Student: The target is a bacterial protein containing a glycogen debranching enzyme C-terminal domain, and the site is mostly helical, with adjoining loops.

Target sequence: MTLGLVQDLKTAAGILNACRELLVPGAIRSLADRTLERPLSVVYQGRLLNDPHHPYQGRYEGDEDTRRKPAYHNGTGWTWLFPSFCEAYVMVYPETGKAAAAAWLSSAMLLLNGGCVGHMPEIVDGDFPHAQRGCDAQAWGISEWIRVRVKLNEG

Starting minibinder, 66 residues: SHRFKMNFDEAKKQFEEAKKLKSEPTKFALSTMHKYFKEALEFYPEDSEEYKALKKLADEIDKYLN

Predicted structure:
Amino acid sequence: MTLGLVQDLKTAAGILNACRELLVPGAIRSLADRTLERPLSVVYQGRLLNDPHHPYQGRYEGDEDTRRKPAYHNGTGWTWLFPSFCEAYVMVYPETGKAAAAAWLSSAMLLLNGGCVGHMPEIVDGDFPHAQRGCDAQAWGISEWIRVRVKLNEG
Amino acid sequence: SHRFKMNFDEAKKQFEEAKKLKSEPTKFALSTMHKYFKEALEFYPEDSEEYKALKKLADEIDKYLN
Repeated sequence: MTLGLVQDLKTAAGILNACRELLVPGAIRSLADRTLERPLSVVYQGRLLNDPHHPYQGRYEGDEDTRRKPAYHNGTGWTWLFPSFCEAYVMVYPETGKAAAAAWLSSAMLLLNGGCVGHMPEIVDGDFPHAQRGCDAQAWGISEWIRVRVKLNEG
Repeated sequence: SHRFKMNFDEAKKQFEEAKKLKSEPTKFALSTMHKYFKEALEFYPEDSEEYKALKKLADEIDKYLN
């Protein structure tokens, strides 16, 4: 009766692999750049702002209400999710995942601190070149990076 | 500079460990790390010790992957 467990592990790995599609340097995108079968409408004051079958908006720029807010939820990368992705990766790949997560956290930190000296951005663009937006990551987001780095070193 | 060295030394250590494992998830991890290093180069002066170290390690990872 190990076939059920193997299928569950394949499902778990498949979910993580879908998140790999969202992966950008130092962050996890809030939405993939692809056409959706089920529409996702973005409406502001009665006005449709997007193509509901291709809602992705990968650049955090322009008007706050009609461009940046939609992009925040529908394409930009969130740096505070990256440590959680690394932690989940270790759970799925117990033999190899710790080394991968440690490498990713260290190399992502070189990138994010290089662009935001002494700080890190909350958001990066989902589209290349992944412009870093701000240098004022929330305190709890920074604590997630520290928490996961420490956890990796304990094992 | 000390913060750079700490993170760089950790990344280099993890590259060497990942090479030993030689698995499909390991190749994904190294490809990701290579991408991060290439993008990080933009933020360091080309004549800096940091740039030279990053470039050298990025090239080593690229050779391993190809």

Tutor: The binder's first two helices lie against the target, mainly along Ala100 to Leu111. Every structure and shift in binding here is computed, not measured. Each trial alters the best design so far, the template.

Student: How would you classify the effect of A11L on affinity?

Tutor: Detrimental, by prediction. Binder Ala11, in helix 1, only grazes target Ser106, and with leucine the binder cannot be placed reliably. There may be little room for a larger side chain.

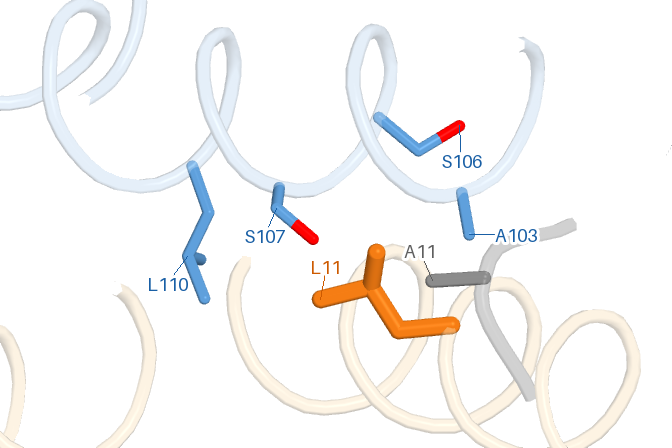
A11L, with the old side chain gray, the new one orange, and target Ala103, Ser106, Ser107 and Leu110 blue. The close-ups each come from a single predicted structure, whose polar contacts are dashed; the text counts only contacts that most of the models share.

Student: Verdict on T26H?

Tutor: Predicted to be detrimental. Binder Thr26, in helix 2, just brushes target Thr96, and the histidine variant has no dependable pose. So faint a contact doesn't explain the loss.

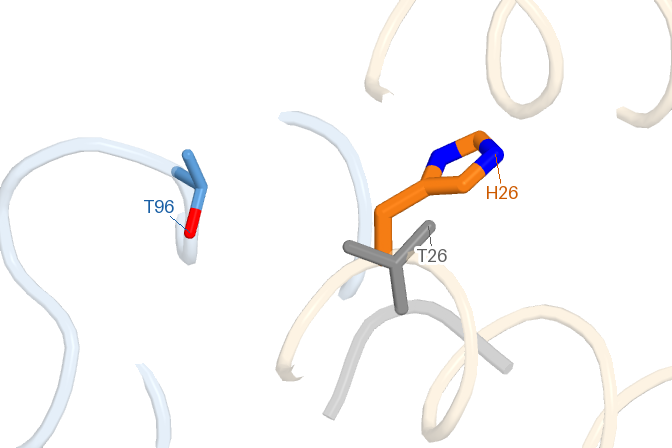
T26H beside target Thr96.

Student: I'm thinking about K35Q. Worth it?

Tutor: Probably not; binding is predicted to fall. Binder Lys35, in helix 2, hardly reaches target Pro25. Glutamine removes a positive charge, but the resulting complex is uncertain, so the cause stays open.

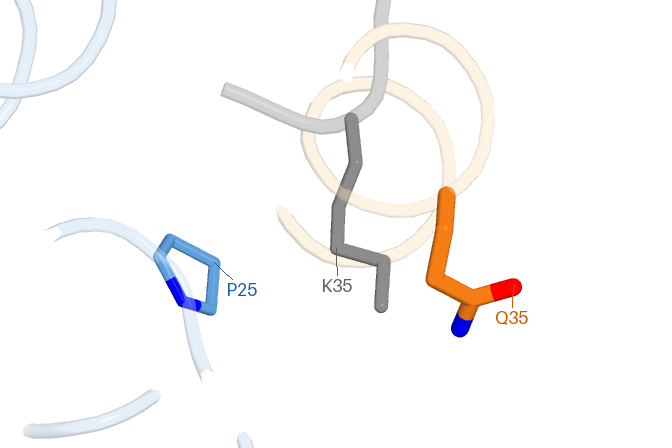
K35Q beside target Pro25.

Student: Is F28E enhancing, neutral or detrimental?

Tutor: Detrimental, as modelled. Binder Phe28, in helix 2, rests against target Tyr89 and Trp104, while glutamate gives no trustworthy pose. A charged carboxylate probably substitutes poorly for a ring among aromatic neighbours.

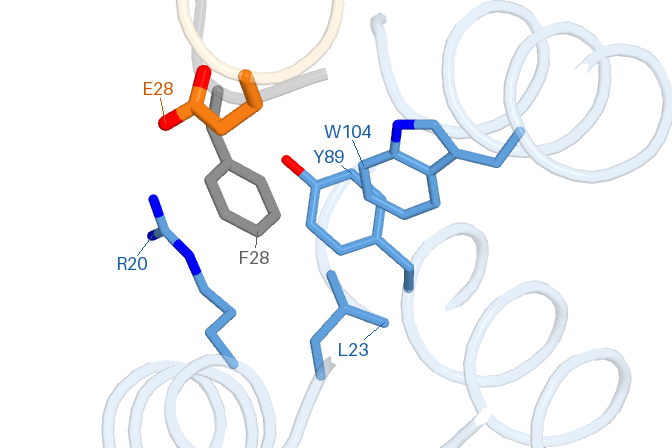
F28E laid onto the earlier design's pose, with target Arg20, Leu23, Tyr89 and Trp104.

Student: Your verdict on T26L + Y36V?

Tutor: Detrimental in the prediction, with the binder's placement unresolved. Binder Thr26 only skims target Thr96, but Tyr36, also in helix 2, nestles against target Pro25, Phe82, Ser107 and Ala108. Valine may be too short to span that surface, though either change could be responsible.

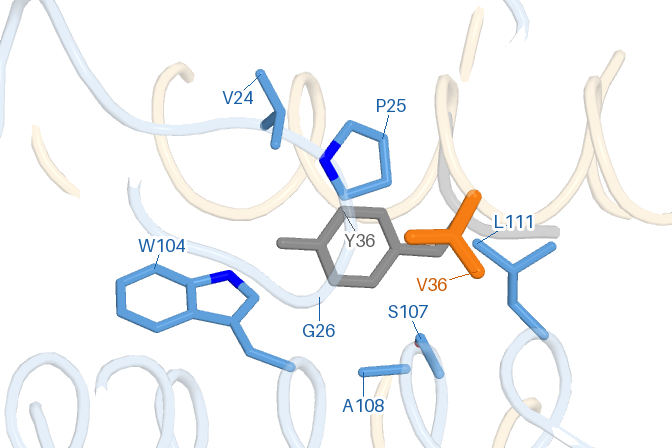
Y36V among target Pro25, Trp104, Ser107, Ala108 and Leu111.

Student: Is M33L + F43A worth making?

Tutor: Probably not; weaker binding is expected. In binder helix 2, Met33 meets target Ala103, and Phe43 covers target Leu111, Gly114 and Gly115. The variant has no reliable pose. Leucine's branching or the missing ring could each disturb packing.

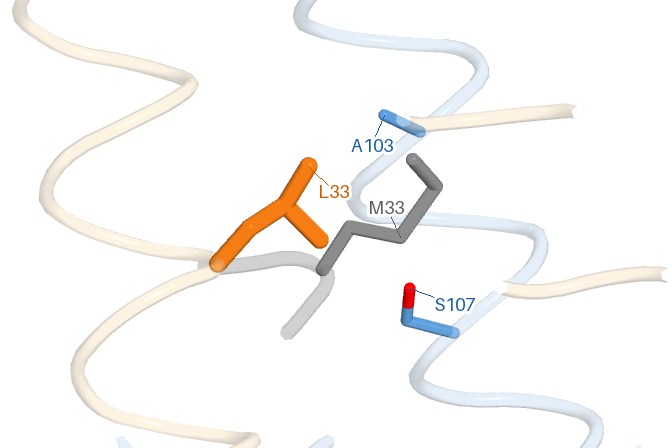
M33L beside target Ala103 and Ser107.

Student: How would you classify Q14D?

Tutor: Strongly enhancing, by prediction, and it becomes the template. Binder Gln14, in helix 1, lies against target Ala102 and Ala103. Aspartate keeps that packing, adding a hydrogen bond to target Ser106 and a salt bridge with Arg149. Its short, negative side chain seems well matched to that hydroxyl and positive charge.

Binder Glu10 also pairs with target Arg149, while binder Ala11 and Ala18 settle against target Ser106 and Ala99. In exchange, binder Asn7 lets go of target Met109 and Arg149, and binder Ala29 loses its backbone hydrogen bond to target Trp104.

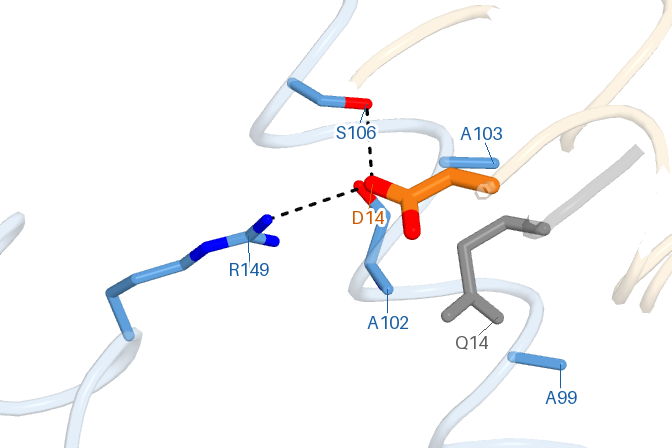
Q14D with target Ala99, Ala102, Ala103, Ser106 and Arg149.

Student: Verdict on N7W?

Tutor: Computed to be detrimental. Binder Asn7, in helix 1, touches target Leu110; tryptophan keeps that and reaches Met109 too. The contacts don't explain the decline, and covering more surface evidently need not help.

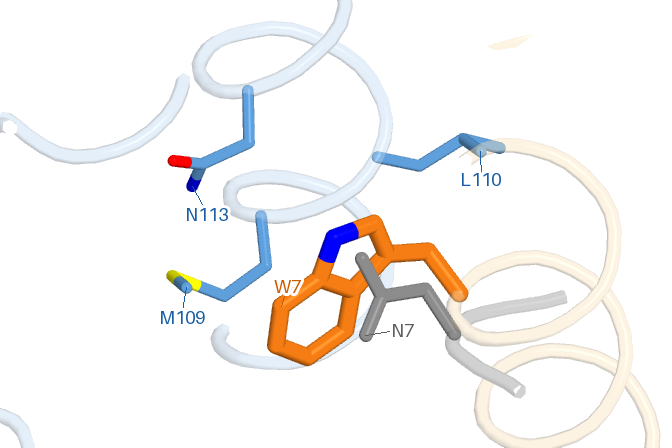
N7W near target Met109, Leu110 and Asn113.

Student: Would E24M + T32K be worthwhile?

Tutor: Probably not; binding is predicted to fall sharply. In binder helix 2, Glu24 forms a salt bridge with target Arg20, and Thr32 both touches and hydrogen-bonds to target Trp104. The variant cannot be positioned with confidence. Removing an acid and adding a lysine near that arginine may be unfavourable, but their effects aren't separated.

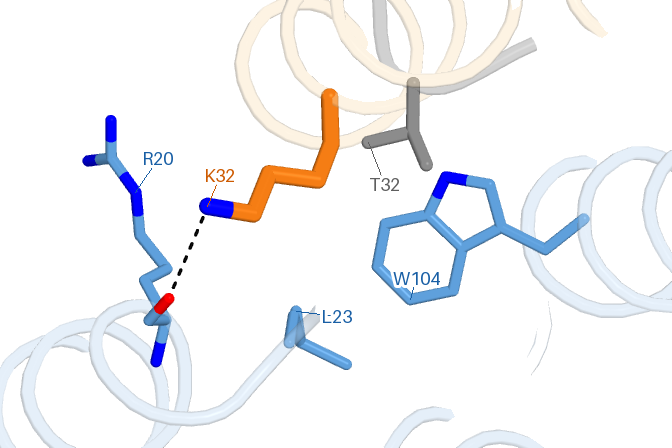
T32K with target Arg20, Leu23 and Trp104.

Student: Does M33F enhance affinity, reduce it or leave it alone?

Tutor: It greatly reduces predicted affinity. Binder Met33 fits against target Ala103 and Ser107 in this template, and phenylalanine leaves no convincing pose. A rigid ring may not fit where a flexible chain does.

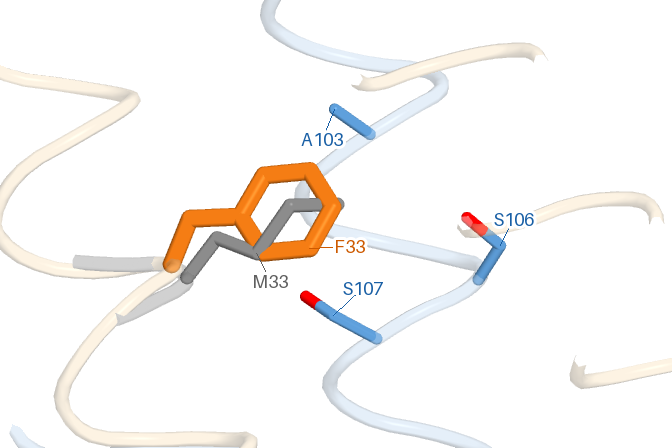
M33F facing target Ala103, Ser106 and Ser107.

Student: What's the verdict on D14Q + L21T?

Tutor: Strongly detrimental, as modelled. Binder Gln14 touches target Ala99, Ala102 and Ala103 but lacks aspartate's links to Ser106 and Arg149, and binder Glu10 loses its salt bridge too. Further along helix 1, threonine gives up Leu21's contact with target Thr96. Undoing Q14D could account for much of this, though L21T may contribute.

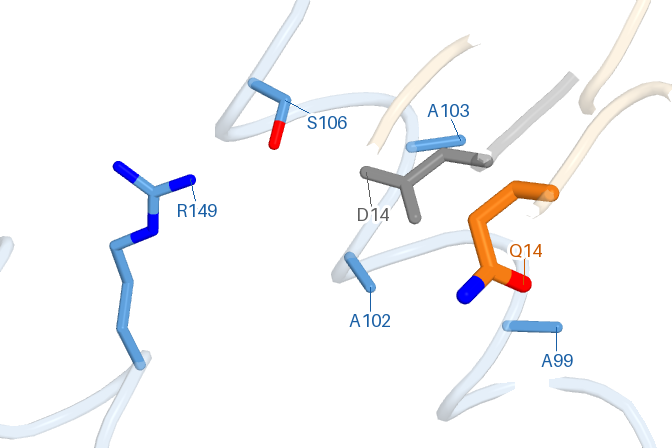
D14Q with target Ala99, Ala102, Ala103, Ser106 and Arg149.

Student: I'm considering M33Q + E42D. Worth it?

Tutor: Probably not; binding is expected to drop. Binder Gln33 still meets target Ser107 and trades methionine's packing on Ala103 for a hydrogen bond to its backbone. Shortening binder Glu42, in helix 2, removes a glancing contact with target Phe128. Elsewhere, hydrogen bonds appear, but binder Phe4 leaves target Leu110, and binder Phe28 leaves target Arg20 and Leu23. The polar gains may not repay the lost packing.

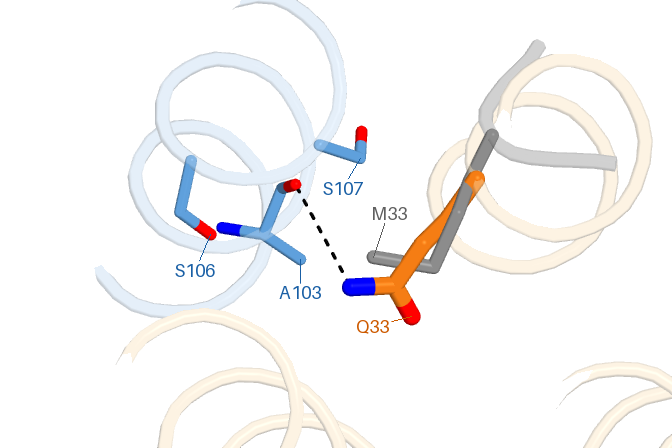
M33Q facing target Ala103, Ser106 and Ser107.

Student: How does F43Y classify?

Tutor: Neutral, by prediction, so the template stays. Binder Phe43 lies over target Leu111, Gly114 and Gly115, whereas tyrosine holds no lasting contact. That suggests this packing is not essential.

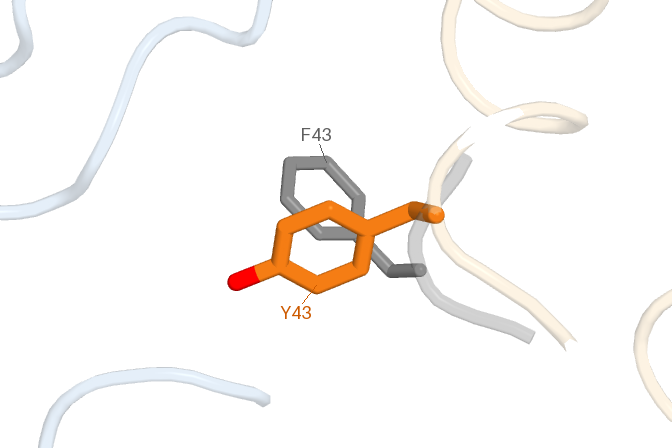
F43Y with the old binder laid onto the new pose and no target residue close enough to draw.

Student: Verdict on A53E?

Tutor: Predicted to be beneficial, and it joins Q14D in the template. Binder position 53 is in helix 3, where neither alanine nor glutamate steadily touches the target, so contacts don't explain the gain.

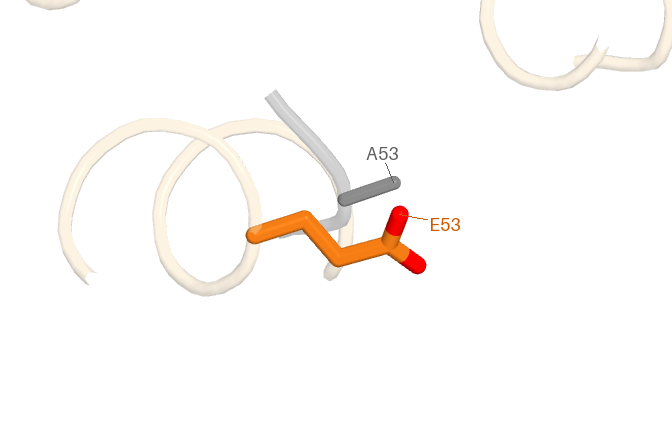
A53E, with no target residue near enough to show.

Student: Is D14L worth a try?

Tutor: Probably not; a large loss of binding is predicted, with no dependable pose. Leucine resembles binder Asp14 in shape but cannot hydrogen-bond to target Ser106 or pair with Arg149. Taken with glutamine's result, this suggests that the carboxylate matters.

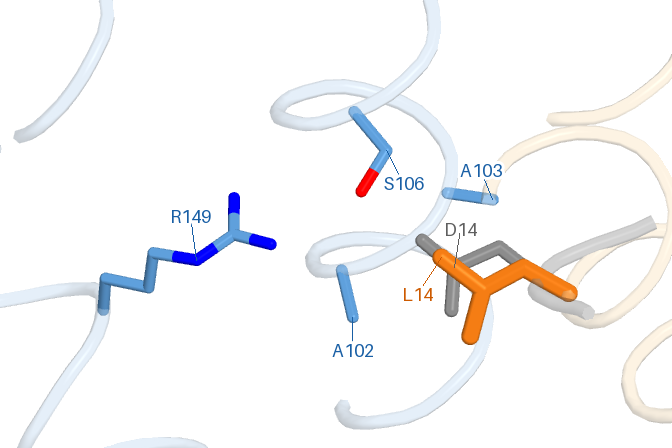
D14L with target Ala102, Ala103, Ser106 and Arg149.

Student: How would you classify A11L on this template?

Tutor: Strongly detrimental to computed affinity. Binder Ala11 sits against target Ser106, and leucine reaches Ser107 as well. Some contacts form elsewhere, but binder Glu24, Ala29 and Tyr36 lose theirs with target Arg20, Ala100 and Ser107, respectively. The added bulk probably shifts how the helices sit.

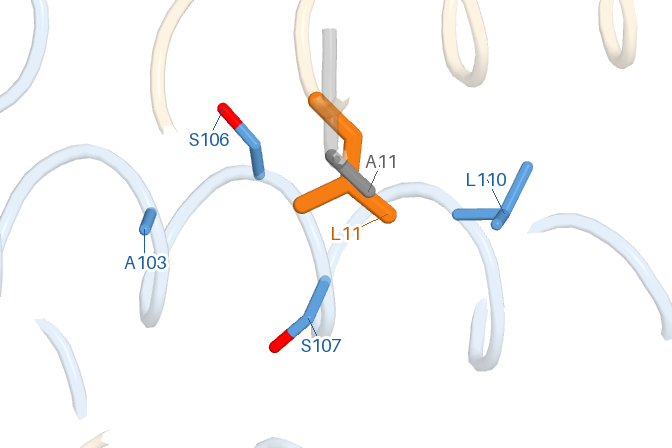
A11L facing target Ala103, Ser106, Ser107 and Leu110.

Student: And the verdict on T32H + E42D?

Tutor: Beneficial in the prediction, and both enter the template. Binder Thr32 touches target Trp104, while histidine spans Trp104 and Leu23. Binder Asp42 gives up glutamate's contact with target Phe128. Among other shifts, binder Thr26 gains target Ala99, binder Tyr36 gains target Trp104, and binder Glu24 loses its salt bridge. The flat histidine ring may suit this patch, but the trial cannot apportion credit.

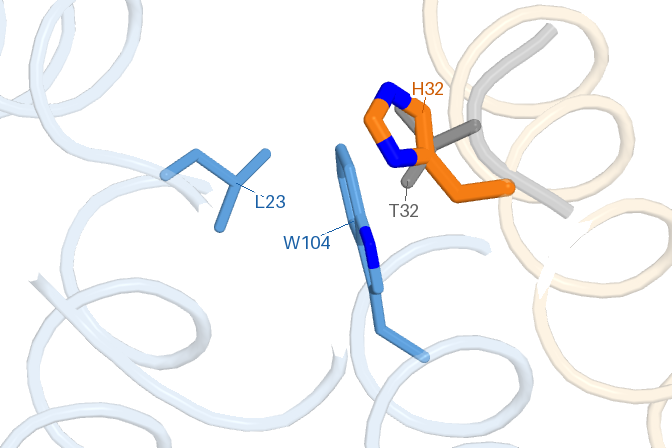
T32H beside target Leu23 and Trp104.

Student: I'm thinking about H32I. Worth it?

Tutor: Probably not; binding is predicted to fall steeply. Isoleucine keeps target Trp104 but loses Leu23. Binder Ala29 regains its backbone hydrogen bond, yet binder Ser23 leaves target Thr96, and binder Pro25 leaves target Tyr89 and Tyr93. Like threonine, isoleucine branches close to the backbone and may lack histidine's reach.

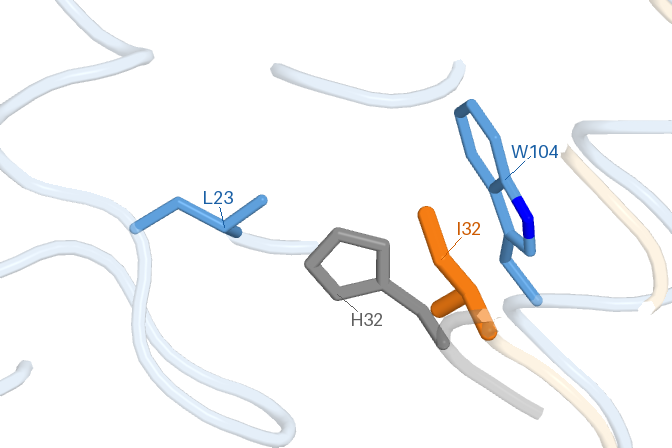
H32I beside target Leu23 and Trp104.

Student: Which design comes out best overall?

Tutor: The one carrying Q14D + T32H + E42D + A53E. Its predicted binding is far better than the start's, and its interface is confidently modelled.

Its sequence: SHRFKMNFDEAKKDFEEAKKLKSEPTKFALSHMHKYFKEALDFYPEDSEEYKELKKLADEIDKYLN

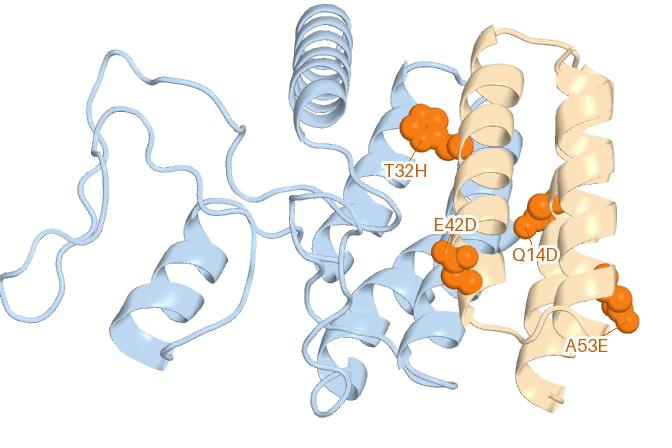
The whole final complex, target pale blue and binder pale orange, with side chains that differ from the start as orange spheres.

Student: So what does this target want from a binder?

Tutor: On binder helix 1, the predictions favour aspartate at 14, engaging target Ser106 and Arg149, with binder Glu10 sharing that arginine and a small alanine at 11.

On helix 2, they favour phenylalanine at 28 against target Tyr89 and Trp104, histidine at 32 across target Leu23 and Trp104, and flexible methionine at 33 against target Ala103 and Ser107. Binder Tyr36 covers a broad patch, though its only replacement comes paired with another change. Away from the interface, glutamate at 53 is favoured for unclear reasons.

The predictions argue against bulk at binder positions 7 and 11, losing the carboxylate at 14, an acid at 28, isoleucine at 32 and phenylalanine at 33. They appear to reward matched shape and charge more than added hydrophobic surface.